Q: A tyrosine on a strand, with a methionine and two alanines on a helix nearby, marks the site on our target, elongation factor Ts from Trichodesmium erythraeum.

The target sequence is: MAEISAKLVKELREKTGAGMMDCKKALKETDGNIDKATDWLRQKGIASAGKLEGKVATEGLVESYIHTGGRIGVLVEVNCQTDFVARNESFKELVKNVAMQIAACPQVEYVSVDDIPTEFVESEKSIEMGREDLSNKPENIREKIVQGRIGKRLKELTLMDQPYIRDQNKTIEELIKETSAQLGEKVQVRRFIRFVLGEGLEKQESNFAEEVAAQTGKK

The starting minibinder, 65 residues long, is: VKYTKRERRERRYLMVRSLVLADMYDEDARKARAGEIPSSTSPEEQAEEFEQLAANYLAVAEALR

The predicted pose of the binder on its target:
């Protein structure tokens, strides 16, 4: 496989407005050729949504999803450019489905990879570099393996990289870009919050002292 | 049966996902009966298929509780 330089990825990103990981994937698929990678991104629908970059998306919808039993709650903000699109039924359906997707993916904590704190990424990289199953590998090989593991790990934590629960053949990012292209406006998931009843609490009686300490230590 | 911390977390994740899918399919059944979903089958048959899927996911969620 061709080694894809950070300079090439940055150049493609600046040309197309596509995300860093999409640019890296496009360059890998086209052996580092910028023009072919641009075409690859256009054919996948990624670059057309990126051409809407720079437009202001200050309209949109805040939507909630509360599961019938009241055990899962999500609020999500999805932006678009005009109130006409904000009232559009396809946009409203998208936002509801995104809220439900967030509820269905408890491992997801961030909208995109770019939202993941750098210190978290470096911590995960350090842990993976020290794993015993890599101890007999040259350092340059270990670093490559770790980068692959971290990439997979980080994608598991982001909404945009999740397979859409209603159609596993596309990611949430692809769904958003398709909807943006269909409506002719920039569509962006800005932020979300999710509560799952009892998450982070221990129910075991043997853990009672630890549970009390955790609750009293919370501010 | 006792589960590890990791196993309890994984069971909770699957349970939550199953509850959400059940809600999605219950709403799909309502839409099918209202004629809001194009289908080659009758609205009642389509709604019953969605209701069965919802019930299956509720059963999975209950088993993971």
């Amino acid at each position: 496989m061709a080694e894809i330089s950070a300079k090439l990825v940055k150049e493609l990103r600046e040309k197309t407005g596509a995300g860093m990981m999409d640019c890296k994937k496009a360059l890998k698929e086209t052996d580092g050729n910028i023009d072919k990678a641009t075409d690859w991104l256009r054919q996948k629908g990624i670059a057309s949504a990126g051409k809407l970059e720079g437009k202001v998306a200050t309209e949109g919808l805040v939507e909630s999803y509360i599961h019938t039993g009241g055990r899962i709650g999500v609020l999500v903000e999805v932006n678009c450019q005009t109130d006409f699109v904000a009232r559009n039924e396809s946009f409203k359906e998208l936002v509801k489905n995104v809220a439900m997707q967030i509820a269905a993916c408890p491992q997801v904590e961030y909208v995109s990879v770019d939202d993941i704190p750098t210190e978290f990424v470096e911590s995960e990289k350090s842990i993976e570099m020290g794993r015993e199953d890599l101890s007999n590998k040259p350092e340059n090989i270990r670093e490559k393996i770790v980068q692959g593991r971290i990439g997979k790990r980080l994608k598991e934590l982001t909404l945009m990289d999740q397979p859409y629960i209603r159609d596993q053949n596309k990611t949430i990012e692809e769904l958003i870009k398709e909807t943006s292209a269909q409506l002719g406006e920039k569509v962006q998931v800005r932020r979300f919050i999710r509560f799952v009843l009892g998450e982070g609490l221990e129910k075991q009686e043997s853990n009672f002292a630890e549970e009390v300490a955790a609750q009293t230590g919370k501010k | 049966v006792k589960y590890t911390k990791r196993e309890r977390r994984e069971r909770r994740y699957l349970m939550v996902r199953s509850l959400v899918l059940a809600d999605m399919y219950d709403e799909d059944a309502r839409k099918a009966r209202a004629g809001e979903i194009p289908s080659s089958t009758s609205p009642e048959e389509q709604a019953e298929e969605f209701e069965q899927l919802a019930a299956n996911y509720l059963a999975v969620a209950e088993a993971l509780r």

How do they meet?

A: The binder's first helix lies against that tyrosine, Y65, the target's helical M100, A103 and A104, and the surrounding loops. Every structure and outcome here is computed, with no experiment to confirm it. Each candidate is compared with the template, meaning the best design so far.

Q: Binder V20 rests against target Y65, M100, A103 and A104. What happens to affinity with V to L at position 20?

A: Predicted affinity falls sharply, so the template keeps valine. No reliable bound arrangement emerges for leucine, which may be too long for the space.

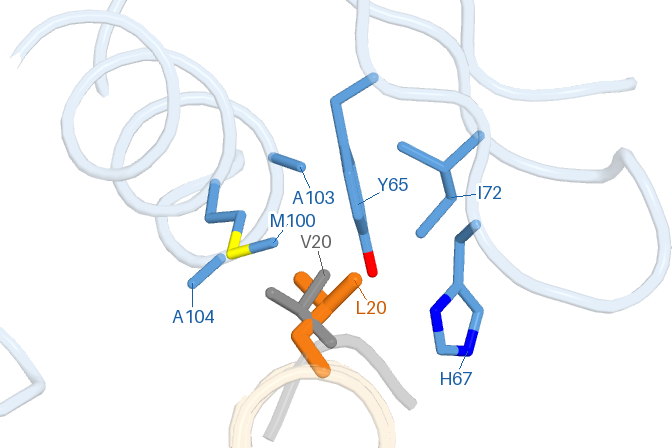
V to L at position 20, with the old side chain gray, the new one orange, and target Y65, M100, A103 and A104 among the residues in blue. The close-ups each come from a single predicted structure, whose polar contacts are dashed; the description keeps to bonds found in a majority of the models.

Q: Binder Y13, in the first helix, touches target loop residues P106 and Q107. Does Y to N at position 13 push affinity up or down?

A: Up, in the prediction, and N13 enters the template. Asparagine keeps the P106 contact and gives up Q107. A smaller side chain may sit more easily against this loop, though the contacts alone don't explain the gain.

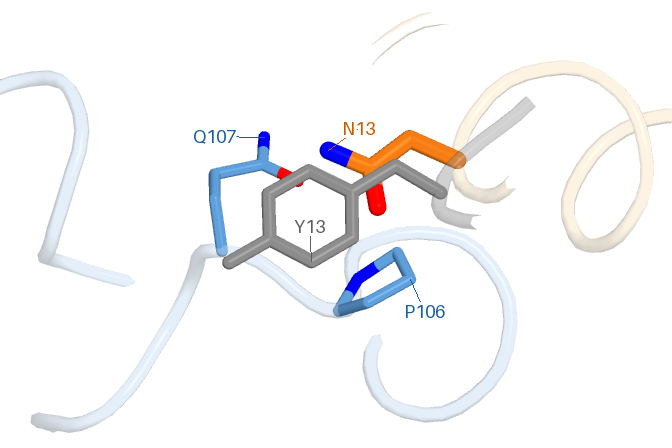
Y to N at position 13, beside target P106 and Q107.

Q: Further along that helix, D23 now leans on target Y65 and hydrogen-bonds to it and to T68, including the T68 backbone. Say whether D to P at position 23 raises binding.

A: It doesn't; predicted binding is flat, and D23 stays. Proline touches target H67 and makes none of those hydrogen bonds, while binder R17 loses contact with target I165. Proline also tends to strain a helix, so the lack of a penalty is unexplained.

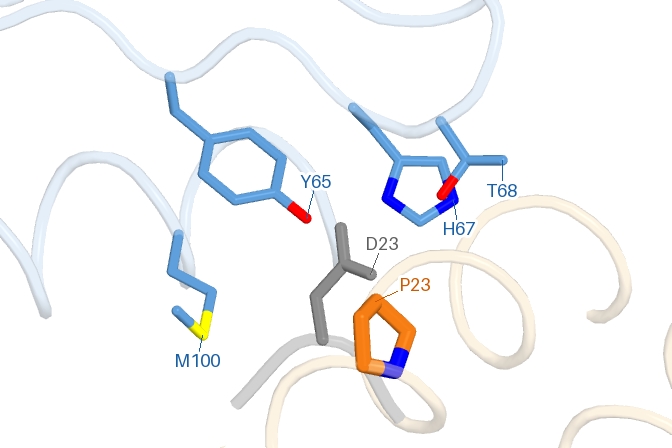
D to P at position 23, with target Y65, H67 and T68.

Q: Is V to Y at position 20 an upgrade, with a ring replacing the valine beside target Y65, M100, A103 and A104?

A: No, a large predicted downgrade, and the template is unchanged. The binder cannot be placed with confidence. Presumably the helix lies too close to the target here to admit a ring.

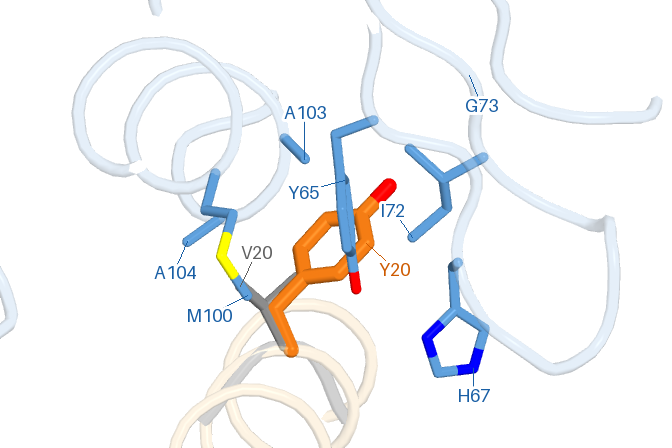
V to Y at position 20, overlaid on the template's pose among target Y65, H67, M100 and A104.

Q: Methionine is more flexible. What happens to affinity when V to M at position 20 replaces the valine in that same pocket?

A: Modelled affinity falls steeply, so valine remains. There is no trustworthy complex to inspect, but flexibility apparently cannot make up for extra length.

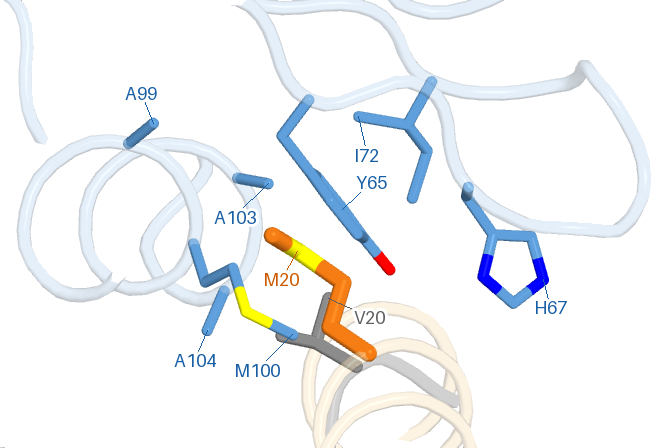
V to M at position 20, overlaid on the template's pose near target Y65, M100, A103 and A104.

Q: Return to binder D23 and its hydrogen bonds to target Y65 and T68. In your opinion, does D to H at position 23 move affinity up or down?

A: Down, as computed, and the template retains D23. Histidine lies against Y65 without the hydrogen bonds, and the binder shifts, separating its V16 from target P106 and its V20 from target Y65. Since proline loses those bonds at no evident cost, the likelier culprit is the ring displacing the helix.

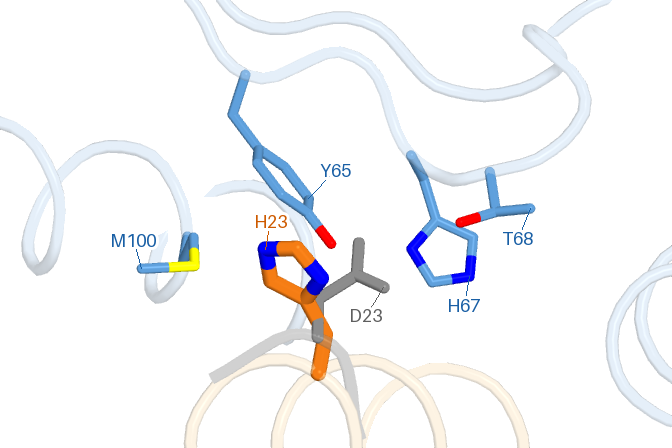
D to H at position 23, with target Y65, H67 and T68.

Q: With N13 in the template, binder V20 still meets target Y65, M100, A103 and A104. Say whether V to L at position 20 raises binding in this setting.

A: It doesn't; it greatly lowers predicted binding, and the mutation is dropped. Again no dependable pose appears, suggesting that the change at position 13 makes no room for leucine.

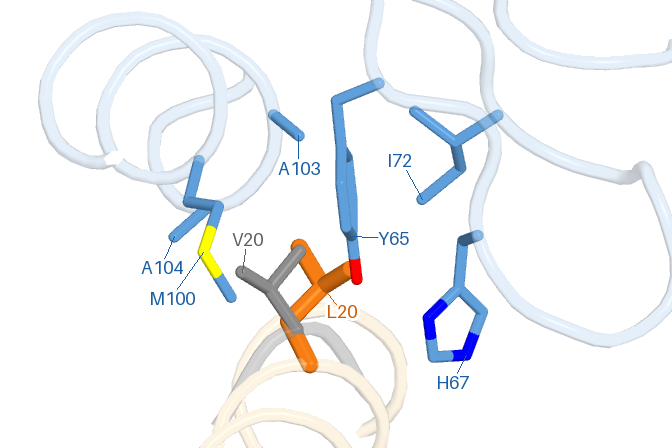
V to L at position 20, surrounded by target Y65, H67, I72, M100, A103 and A104.

Q: A helical turn away, binder V16 sits against target I72 and P106. Is V to I at position 16 an upgrade?

A: Yes, a predicted upgrade, and I16 is carried forward. Isoleucine keeps both contacts and also reaches V196 on a target strand. Its extra carbon probably fills spare hydrophobic space while preserving valine's branched shape.

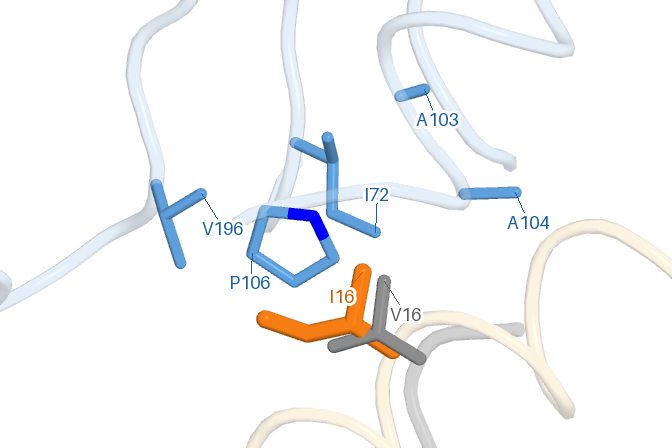
V to I at position 16, with target I72, P106 and V196.

Q: What happens to affinity with V to S at position 20, putting something smaller where valine touches target Y65, M100 and the two alanines?

A: Expected affinity falls a long way, so V20 stays. The bound pose is uncertain, but excess bulk can hardly be the trouble. Small, polar serine probably leaves a greasy pocket underfilled and buries a hydroxyl without a partner.

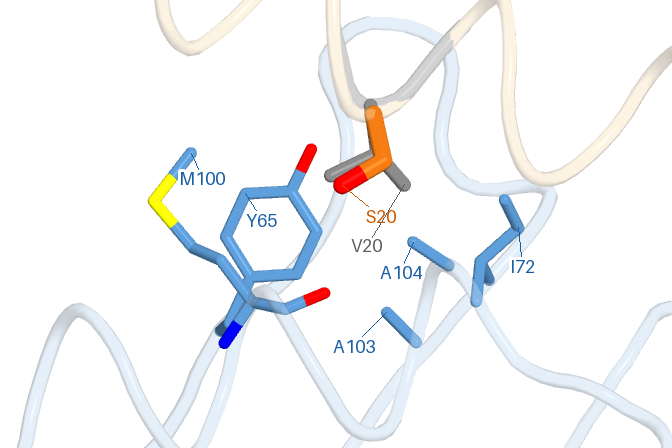
V to S at position 20, overlaid on the template's pose beside target Y65, M100, A103 and A104.

Q: The binder ends in a loop, where its R65 lies near the target's R71, also positive. Does R to E at position 65 push affinity up or down?

A: Up, by prediction, and E65 joins the template. Glutamate forms a salt bridge with target R71, so the gain plausibly comes from turning repulsion into attraction. It arrives even though binder R17 loses its contact with target I165.

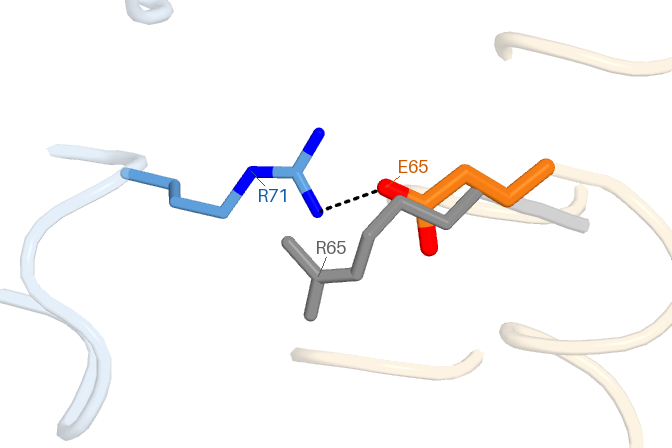
R to E at binder position 65, next to target R71.

Q: Back in the first helix, D28 has a salt bridge to R166 on a target loop. Say whether D to Y at position 28 raises binding.

A: It does in the prediction, and this candidate becomes the template. Tyrosine both hydrogen-bonds to R166 and lies against it. Meanwhile binder E27 takes up a salt bridge with R166, and binder L19 gains contact with target R71. The benefit may come from adding packing while a neighbour takes over the charge pairing.

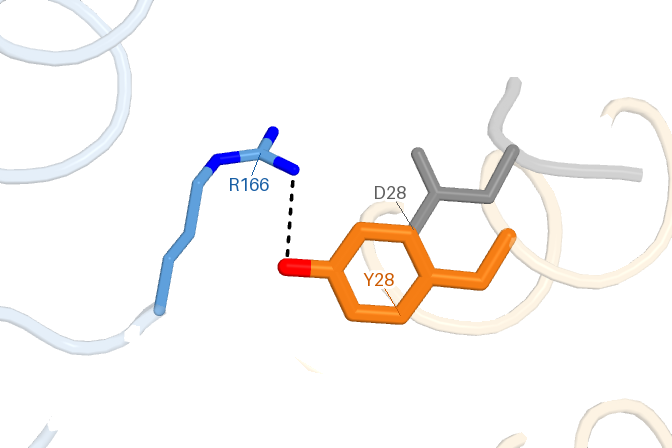
D to Y at position 28, next to target R166.

Q: R17, on the same binder helix, now touches just target A104. Is R to K at position 17 an upgrade?

A: No, more of a predicted sidegrade, so arginine stays. Lysine keeps the A104 contact, and one long, positive side chain seems to serve about as well as the other.

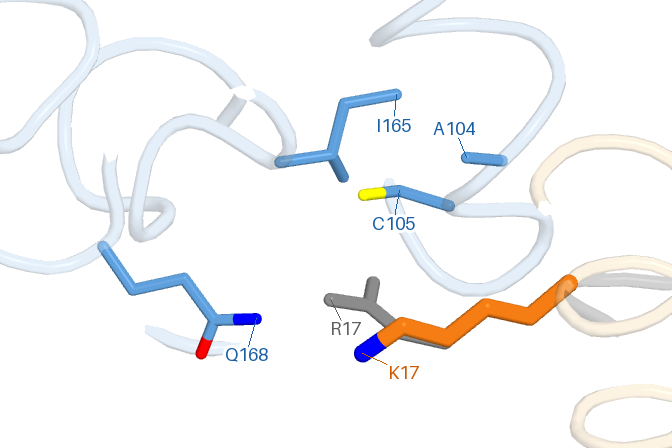
R to K at position 17, with target A104, C105, I165 and Q168.

Q: M15, also on that helix, only grazes target R71. What happens to affinity with M to E at position 15?

A: Computed affinity holds steady, and the template keeps M15. The new glutamate pairs with R71, but the salt bridges from binder E65 to target R71 and from binder R12 to target E199 disappear. The gain and losses probably cancel, with the two glutamates competing for one arginine.

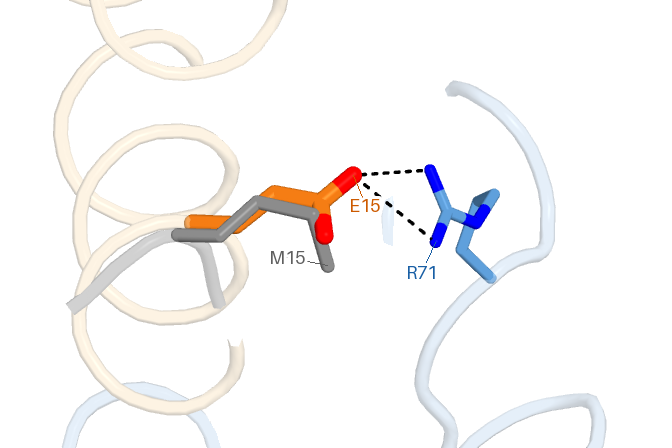
M to E at position 15, next to target R71.

Q: Consider binder R17 against target A104 again. What is your view of R to L at position 17: affinity up or down?

A: Far down, as modelled, and R17 is retained. Leucine yields no credible bound structure, so contacts cannot supply a reason. Given that lysine is tolerated, the position may need positive charge, or a slender chain with a polar tip.

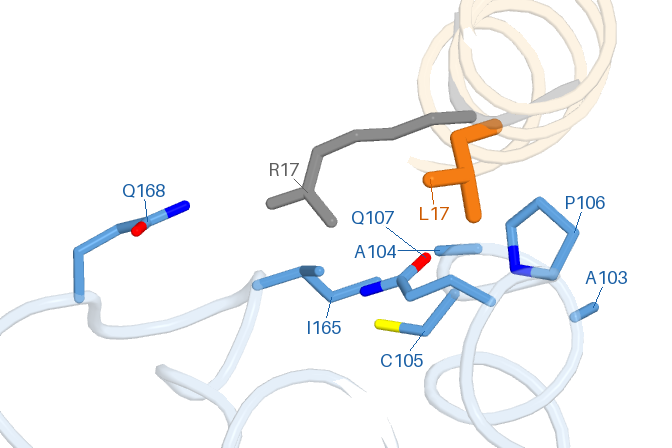
R to L at position 17, overlaid on the template's pose near target A104, P106, I165 and Q168.

Q: In the present template, V20 still nestles among target Y65, M100, A103 and A104. Say whether V to Y at position 20 raises binding here.

A: It doesn't; predicted binding drops heavily, and valine stays. Once more the binder has no reliable placement. The gains elsewhere apparently cannot offset a ring in this tight space.

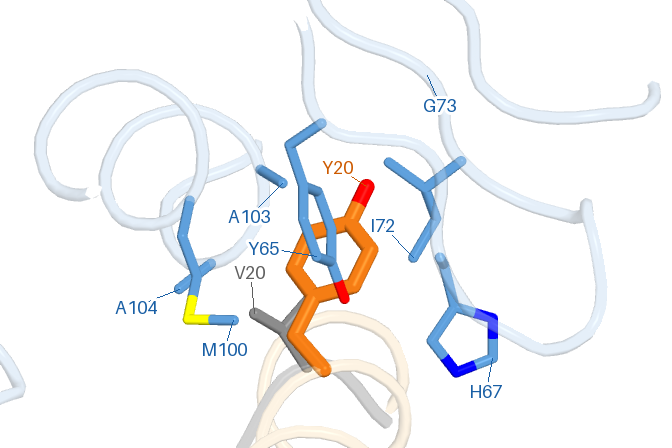
V to Y at position 20, overlaid on the template's pose among target Y65, I72, M100, A103 and A104.

Q: Which design ranks highest overall?

A: The one combining Y to N at position 13, V to I at position 16, D to Y at position 28 and R to E at position 65. Its predicted binding is far better than the starting design's, and its interface is modelled with confidence.

Its sequence is: VKYTKRERRERRNLMIRSLVLADMYDEYARKARAGEIPSSTSPEEQAEEFEQLAANYLAVAEALE

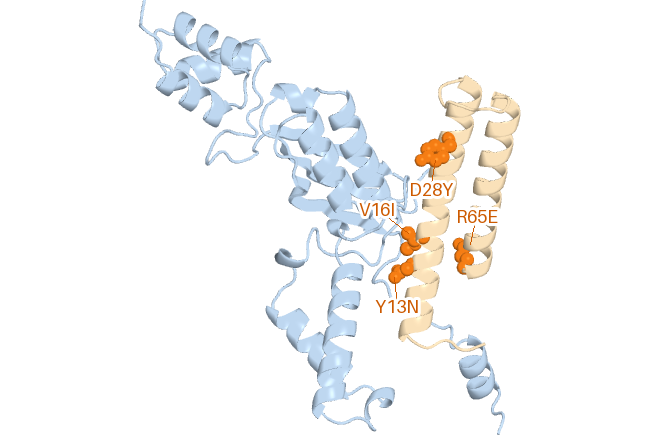
The whole final complex, with the target pale blue, the binder pale orange and the side chains that differ from the start as orange spheres.

Q: So what does this target want from a binder?

A: The predictions favor a helix with a closely fitted hydrophobic face. At its centre is valine at binder position 20, against target Y65, M100, A103 and A104. Position 16 has room for isoleucine, which reaches target I72, P106 and V196. Binder L19, L21 and M24 extend that face, though no candidate tests them.

Around this core, the predictions prefer asparagine to tyrosine at position 13, and accept arginine or lysine at 17. Aspartate at 23 hydrogen-bonds to target Y65 and T68, although proline fares about as well. They also favor partners for the target's arginines: tyrosine at 28, supported by binder E27, for R166, and glutamate at 65 for R71.

A second glutamate near target R71, at binder position 15, brings no expected gain. The choices to avoid, as modelled, are histidine at 23, leucine at 17, and either a larger side chain or a small polar one at 20.